# Mutating an antibody against a Trichococcus OB-fold protein

The surface this antibody covered was a short helical stretch with leucines and a tyrosine, flanked by strand isoleucines and loop residues. It mixed greasy side chains with polar and charged ones, and it belonged to a nucleic acid-binding OB-fold protein from Trichococcus.

The target sequence, possibly a single domain: MPSAVFPRRKQLTKRTCVRIMMLKDVTDMENGICLKGSVEKIKILKLEETPLIRFTLTVDKQEKQNCLIRAHSLDFLYQVTEGNAIVIYGRKNKRNQVVVQKYHVNQK

The starting antibody Fv: VH: QVQLQQSGPRLVRPSQTLSLTCAISGDSITGPLAQWSWIRQSPSRGLEWLGRTFYYKKWNNYYAVSVKSRITVNPDTSRNQFTLQLNSVTPEDTALYYCAREMGRRINQSYIQYWGQGTLVTVSS VL: QSALTQPASVSGSPGQSITISCTGTSSNIGSYNAVSWYQQHPDKAPKVLLYDVSERASGVSSRFSGSKSGNTASLTISGLQAEDQADYHCSSGTTDNTLVFGGGTKLTVL

Co-folded model of the target and the binder:
Amino acid sequence: MPSAVFPRRKQLTKRTCVRIMMLKDVTDMENGICLKGSVEKIKILKLEETPLIRFTLTVDKQEKQNCLIRAHSLDFLYQVTEGNAIVIYGRKNKRNQVVVQKYHVNQK
Amino acid sequence: QVQLQQSGPRLVRPSQTLSLTCAISGDSITGPLAQWSWIRQSPSRGLEWLGRTFYYKKWNNYYAVSVKSRITVNPDTSRNQFTLQLNSVTPEDTALYYCAREMGRRINQSYIQYWGQGTLVTVSS
Amino acid sequence: QSALTQPASVSGSPGQSITISCTGTSSNIGSYNAVSWYQQHPDKAPKVLLYDVSERASGVSSRFSGSKSGNTASLTISGLQAEDQADYHCSSGTTDNTLVFGGGTKLTVL
């Protein structure tokens, strides 16, 4: 299989993702994507008990990935600021947005 | 639609405790991103934010430095209301008191979304 | 002393644009994009016009706009109308997780 073209987007290996997200094993990762980047442009789309949030993850200071989060989204709003480094795990939807299921942020 | 209805006495004697109640309709006191605060207004001091309470994992309170030693803001989830308690009042606490709903993505990035009707409290002998 | 400094009064004629300044410090306006502006007519509670520096509250005319640079935020009212005559207050979040207000500005429409 050709590996001559590397996308600039950095997906974490499944093993690294399992460790960071504290999953039980690699099988929890089936068909998922882990990305590391900087959070930008947090926006509340719907404010309800579990808010629907959109944000941009900037990978490698150039690549932008649109993300949605509803799972744990209230905690996300309290814990995450634009500019934070974050690791996300989720699945892409039909609009090429990552629907985030888990995230990890290092806070000061 | 969210509405805030205030109640409480309008005359309080010096050294006593000022107590006001704010009843919330149209939203839950534990609703997401909602913070419940008290603000007062006087000709000499303008608008002064006094403090807030809000629920995130537990009840959290923040108070303005100027009143921190005398103020308590208490939620009452069963009645969907919150109270202001200001101890040891003096005539300088005479003001128009508002309860309010703050909204914001973060605790230090909030704004006053809804204001109560206001209660003029006079502190005098 | 108010934590944020506003001019005591400003005036303008119908149709003109005016700007009201709000100056704080690095502990409030300088640290956060958390400036909000409130309009208060006589004997009424304030109501929010803008939040997060430049976001208009629901139902607020696009004639109201906001910006900030460094420790100073600005409210601009374009196409001034008689009903814009009111007191205007700015506020900001602080590094201590509190809110502070400016002293207020009386706008007179001549």

HC and LC mark the antibody's heavy and light chain residues, numbered sequentially along each chain. Every structure and outcome here came from a prediction model, with nothing measured at the bench. Each mutant was built on and compared with the baseline, the best design up to that point.

## HC M103F and I107G

Both mutations sat in CDR-H3, the third heavy chain binding loop. HC Met103 rested against target Leu47, while HC Ile107 had no steady partner. Predicted affinity was higher, and the pair entered the baseline.

HC Phe103 reached target Ile44 as well as Leu47, HC Gly107 made no steady contact, and HC Arg106 lost a hydrogen bond to target Thr81. The ring may have covered more hydrophobic surface, though neither mutation was tested alone.

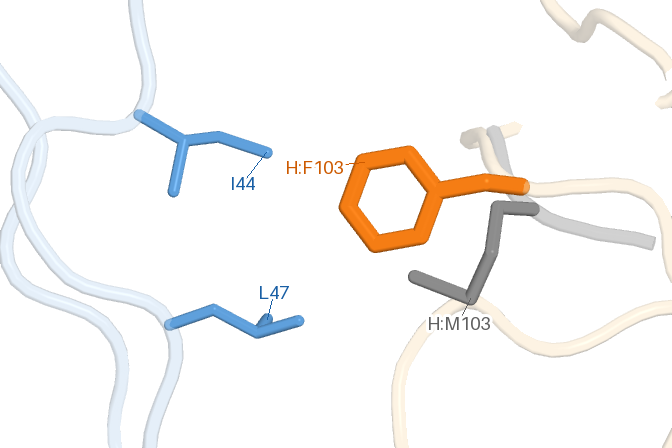
HC M103F beside target Ile44 and Leu47, with the old side chain gray, the new one orange and target residues blue. Only one of the repeated predictions is pictured each time, with dashes for its possible hydrogen bonds; the text follows the consensus of the predictions, so the two can differ.

## HC R106T

In CDR-H3, HC Arg106 lay against target Thr81 and hydrogen-bonded to the Gln79 backbone. With threonine, predicted binding was essentially unchanged, and the baseline stayed.

HC Thr106 only grazed target Tyr78. The HC Arg105 salt bridge to target Glu82 and the HC Gln109 hydrogen bond to target Thr81 also vanished, suggesting that these polar links added little.

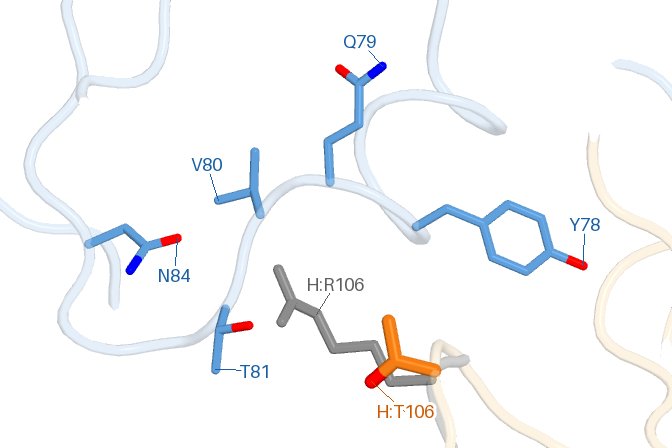
HC R106T with target Tyr78, Gln79 and Thr81.

## HC L33D, F103M and R105K

HC Leu33, in CDR-H1, nestled among target Leu47, Leu74, Leu77 and Tyr78. HC Phe103 covered target Ile44 and Leu47, while HC Arg105 touched target Ile42, Leu77, the Val80 backbone and Glu82. The predicted loss was large.

The model could not place the antibody reliably. Putting a charged aspartate among leucines was a plausible cause, but the other mutations may have contributed.

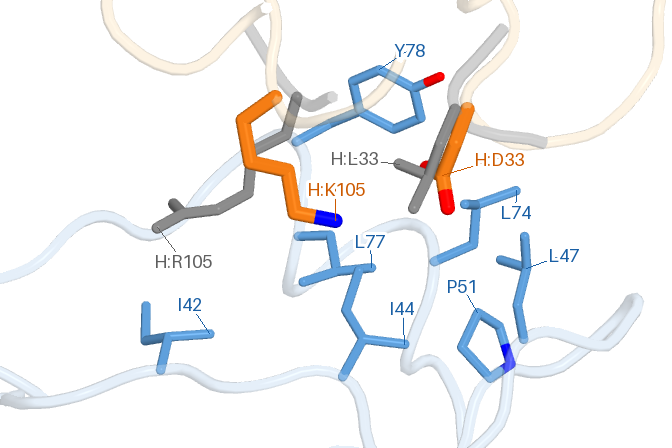
HC R105K and L33D laid onto the baseline's pose, near target Ile42, Leu74, Leu77 and Tyr78.

## HC K57M and R105I

HC Lys57, in CDR-H2, only brushed target Asp75 and Gln79, whereas HC Arg105 combined packing with a hydrogen bond and a salt bridge. Predicted affinity was lower.

HC Met57 had no steady contact, and HC Ile105 leaned on target Leu77 and Tyr78 without arginine's polar links. HC Leu33 left target Leu47 and HC Gln109 lost its bond to target Thr81, while LC Glu55 paired with target Lys43. Either mutation could have been responsible.

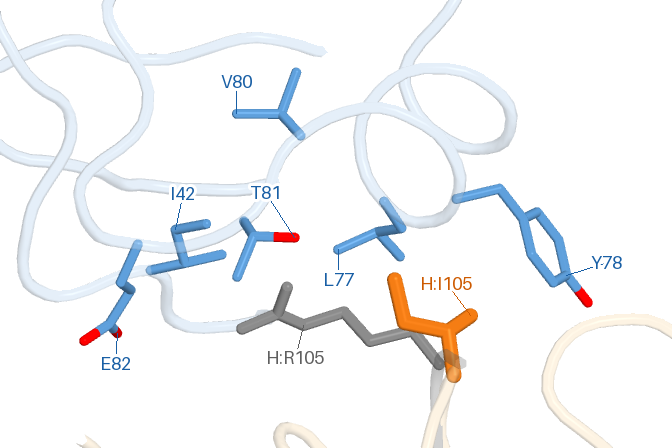
HC R105I with target Ile42, Leu77, Tyr78 and Glu82.

## HC L33H and Y56T

HC Leu33 sat in its hydrophobic cluster. HC Tyr56, in CDR-H2, hydrogen-bonded to target Asp75 and Gln79 and pressed against Asp75 and Tyr78. By the model, this mutant was far less likely to bind.

No dependable arrangement emerged. A polar ring may have fitted the cluster poorly, and threonine probably lacked tyrosine's reach.

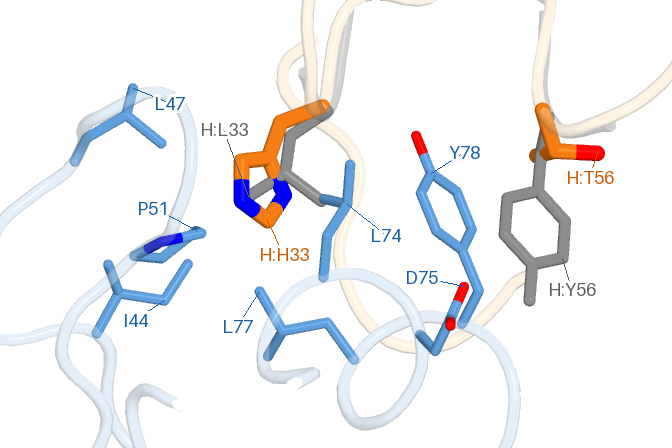
HC L33H and Y56T laid onto the baseline's pose, near target Leu74, Asp75 and Tyr78.

## HC L33Y and K57S

These mutations replaced the closely packed HC Leu33 and the peripheral HC Lys57, which skimmed target Asp75 and Gln79. Predicted binding was sharply reduced.

The model found no convincing complex. Tyrosine may have been too bulky for leucine's place, although the serine's effect could not be separated.

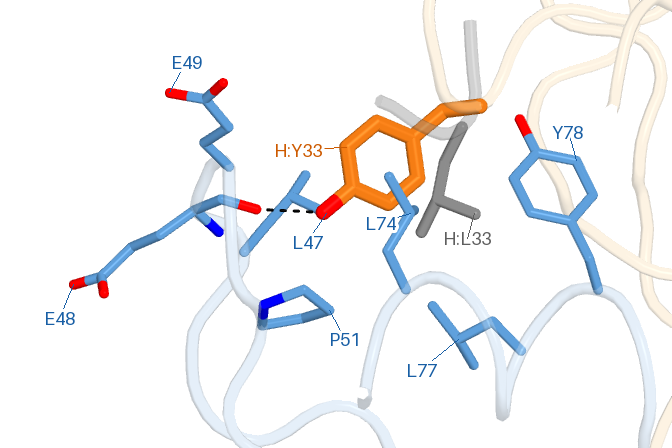
HC L33Y among target Leu47, Leu74, Leu77 and Tyr78.

## HC Q109L

HC Gln109, in CDR-H3, hydrogen-bonded to target Thr81. Leucine brought a predicted gain and was carried forward.

HC Leu109 made only glancing contact with target Thr81, and HC Leu33 slipped off target Leu47. The contacts did not explain the improvement.

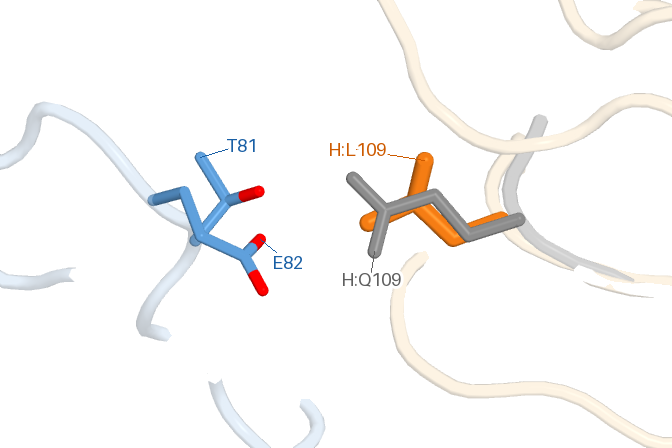
HC Q109L beside target Thr81 and Glu82.

## HC Y56L

HC Tyr56 lay against target Tyr78 and hydrogen-bonded to Asp75 and Gln79. With leucine, predicted affinity was much lower.

HC Leu56 touched target Leu74 and Tyr78, but its side chain could form no hydrogen bonds. HC Phe103 also lost target Ile44. HC Lys57 gained a salt bridge to target Asp75 and HC Leu33 regained target Leu47, without making up the difference. Tyrosine probably suited this partly polar helix face by offering both a ring and a hydroxyl.

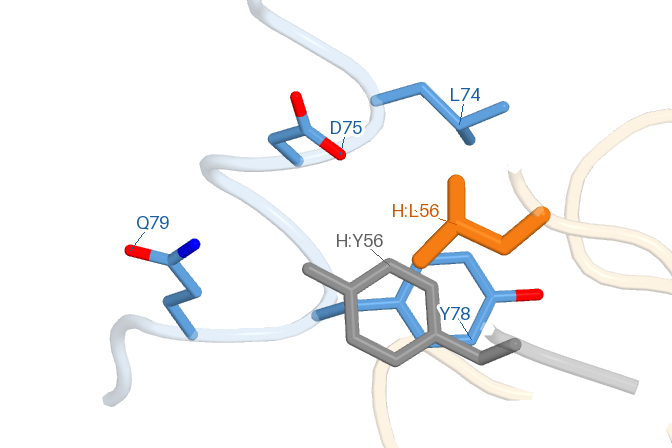
HC Y56L with target Leu74, Asp75, Tyr78 and Gln79.

## HC F54I, Y56Q and F103I

HC Phe54, in CDR-H2, joined HC Tyr56 against target Tyr78, while HC Phe103 spanned target Ile44 and Leu47. Replacing all three rings gave a predicted loss.

HC Ile54 lost steady contact, HC Gln56 kept only target Tyr78, and HC Ile103 kept only target Leu47. CDR-H1 picked up target Leu47, Glu48 and Glu49, apparently too little to replace the lost packing and hydrogen bonds.

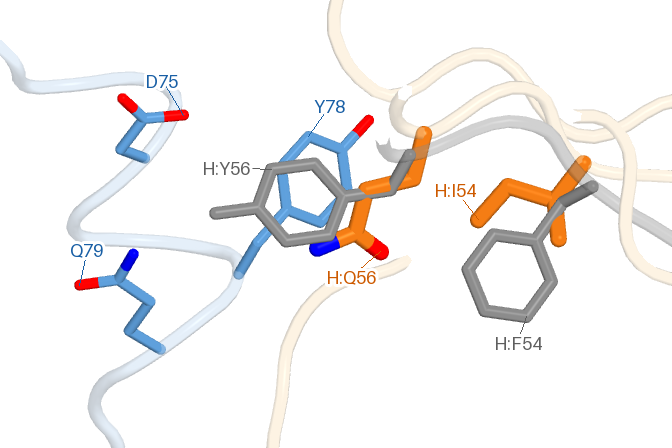
HC Y56Q and F54I with target Asp75, Tyr78 and Gln79.

## HC L33G

HC Leu33 now touched target Leu74, Leu77 and Tyr78, and its backbone hydrogen-bonded to Tyr78. Glycine reduced predicted binding.

The backbone bond survived, but the side-chain packing disappeared and HC Pro32 lost target Leu74. Filling this hydrophobic space appeared to matter.

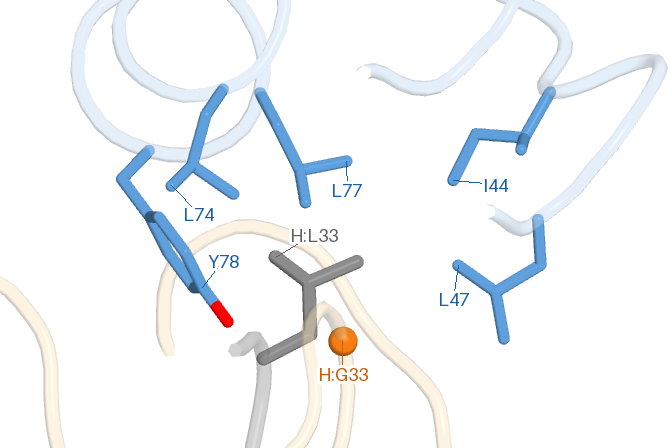
HC L33G among target Leu74, Leu77 and Tyr78.

## HC F54R and Y55R

HC Phe54 rested on target Tyr78, which its CDR-H2 neighbour HC Tyr55 scarcely reached. The model rated this mutant less likely to bind.

Both arginines kept similar contacts, and HC Pro32 and Leu33 gained target Leu47. The contacts therefore left the loss unexplained, though adjacent positive charges may have been costly.

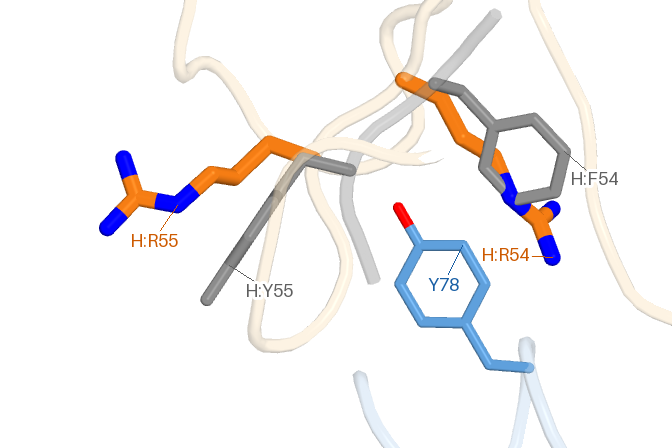
HC F54R and Y55R beside target Tyr78.

## HC L33F

Phenylalanine replaced HC Leu33 against target Leu74, Leu77 and Tyr78, keeping the position hydrophobic. Predicted affinity was far lower.

The antibody had no reliable placement. Since this mutation stood alone and cost more than glycine, a bulky, rigid ring seemed harder to accommodate than an empty space.

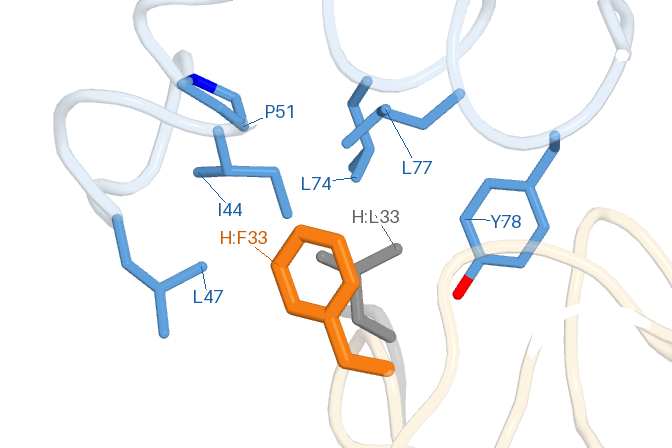
HC L33F among target Leu47, Leu74, Leu77 and Tyr78.

## HC G104L, R105L and Q113A

In CDR-H3, HC Gly104 and Gln113 had no steady partners, while HC Arg105 engaged target Ile42, Leu77, Val80 and Glu82. Predicted binding improved, and this mutant became the baseline.

The antibody shifted. HC Leu104 settled on target Tyr78, HC Leu105 grazed target Ile44 and Leu77, and HC Ala113 made no steady contact. HC Arg106 moved from target Thr81 to Ile42 and Glu82, seemingly taking over its neighbour's role. That handover and the added packing may have helped, but no single mutation could be credited.

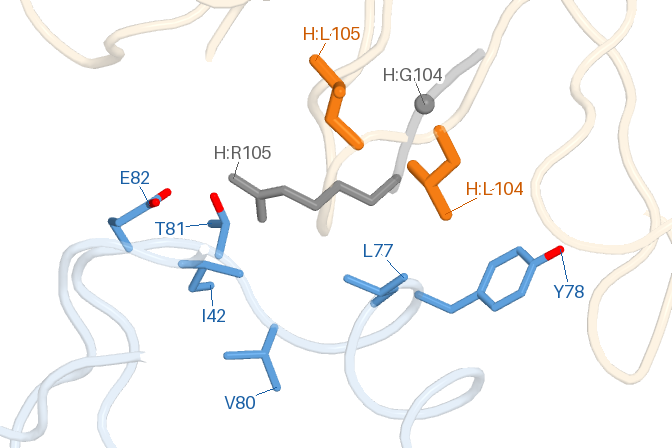
HC R105L and G104L with target Ile42, Leu77, Tyr78 and Glu82.

## HC L105R

HC Leu105 lightly touched target Ile44 and Leu77. Restoring arginine left predicted binding about the same, so leucine stayed.

HC Arg105 lay against target Ile44 without recovering its salt bridge. In this setting, the position appeared to tolerate either residue.

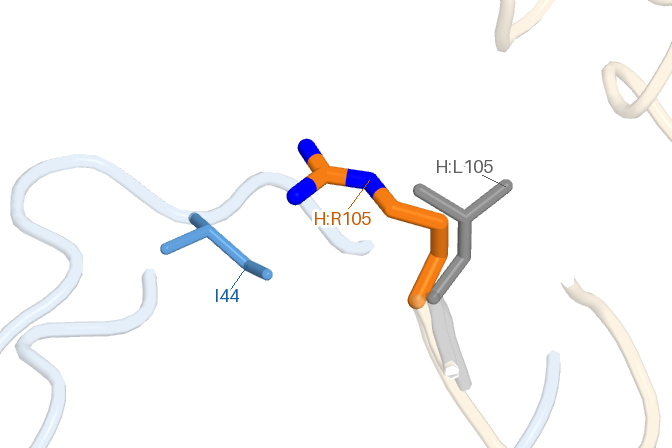
HC L105R beside target Ile44.

## HC N108L

HC Asn108, in CDR-H3, just skimmed target Thr81. Leucine produced a predicted loss.

HC Leu108 had no steady partner. So small a change in contacts explained little, and an effect on loop shape was one possibility.

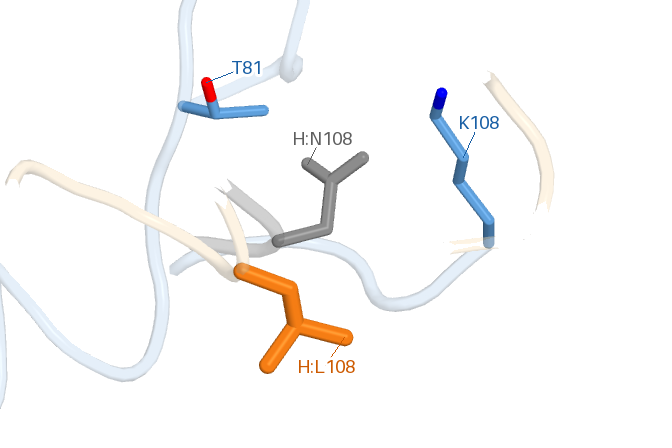
HC N108L with target Thr81 and Lys108.

## What this target wants from a binder

The best design carried HC M103F, G104L, R105L, I107G, Q109L and Q113A. Its predicted affinity was far higher than the starting antibody's, with moderate confidence in the modelled interface.

Its sequence: VH: QVQLQQSGPRLVRPSQTLSLTCAISGDSITGPLAQWSWIRQSPSRGLEWLGRTFYYKKWNNYYAVSVKSRITVNPDTSRNQFTLQLNSVTPEDTALYYCAREFLLRGNLSYIAYWGQGTLVTVSS VL: QSALTQPASVSGSPGQSITISCTGTSSNIGSYNAVSWYQQHPDKAPKVLLYDVSERASGVSSRFSGSKSGNTASLTISGLQAEDQADYHCSSGTTDNTLVFGGGTKLTVL

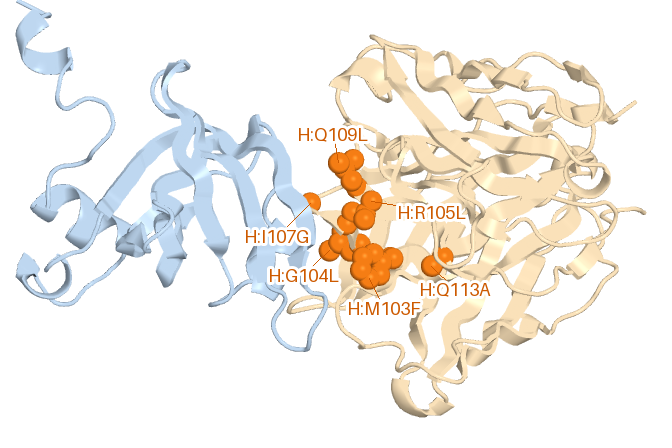
The final complex, with the target pale blue, the binder pale orange and side chains that differ from the start as orange spheres.

The predictions favored a heavy chain gathered around target Tyr78. The clearest preferences were leucine at HC 33, against target Leu74, Leu77 and Tyr78, and tyrosine at HC 56, hydrogen-bonding to target Asp75 and Gln79. HC Phe54 and Leu104 added packing on target Tyr78, and HC Pro32 covered target Leu74.

The favored CDR-H3 also placed HC Phe103 over target Ile44 and Leu47, HC Arg106 along target Ile42 with a salt bridge to Glu82, and HC Gly107 in backbone hydrogen bonds with target Leu77 and Val80. These features arose in combination, so their individual worth remained uncertain.

The predictions disfavored rings or glycine at HC 33, leucine at HC 56 or 108, and paired arginines at HC 54 and 55. Aspartate at HC 33 was suspect too. Overall, they favored hydrophobic side chains sized to their space, with a hydrogen-bonding tyrosine at the helix's polar edge.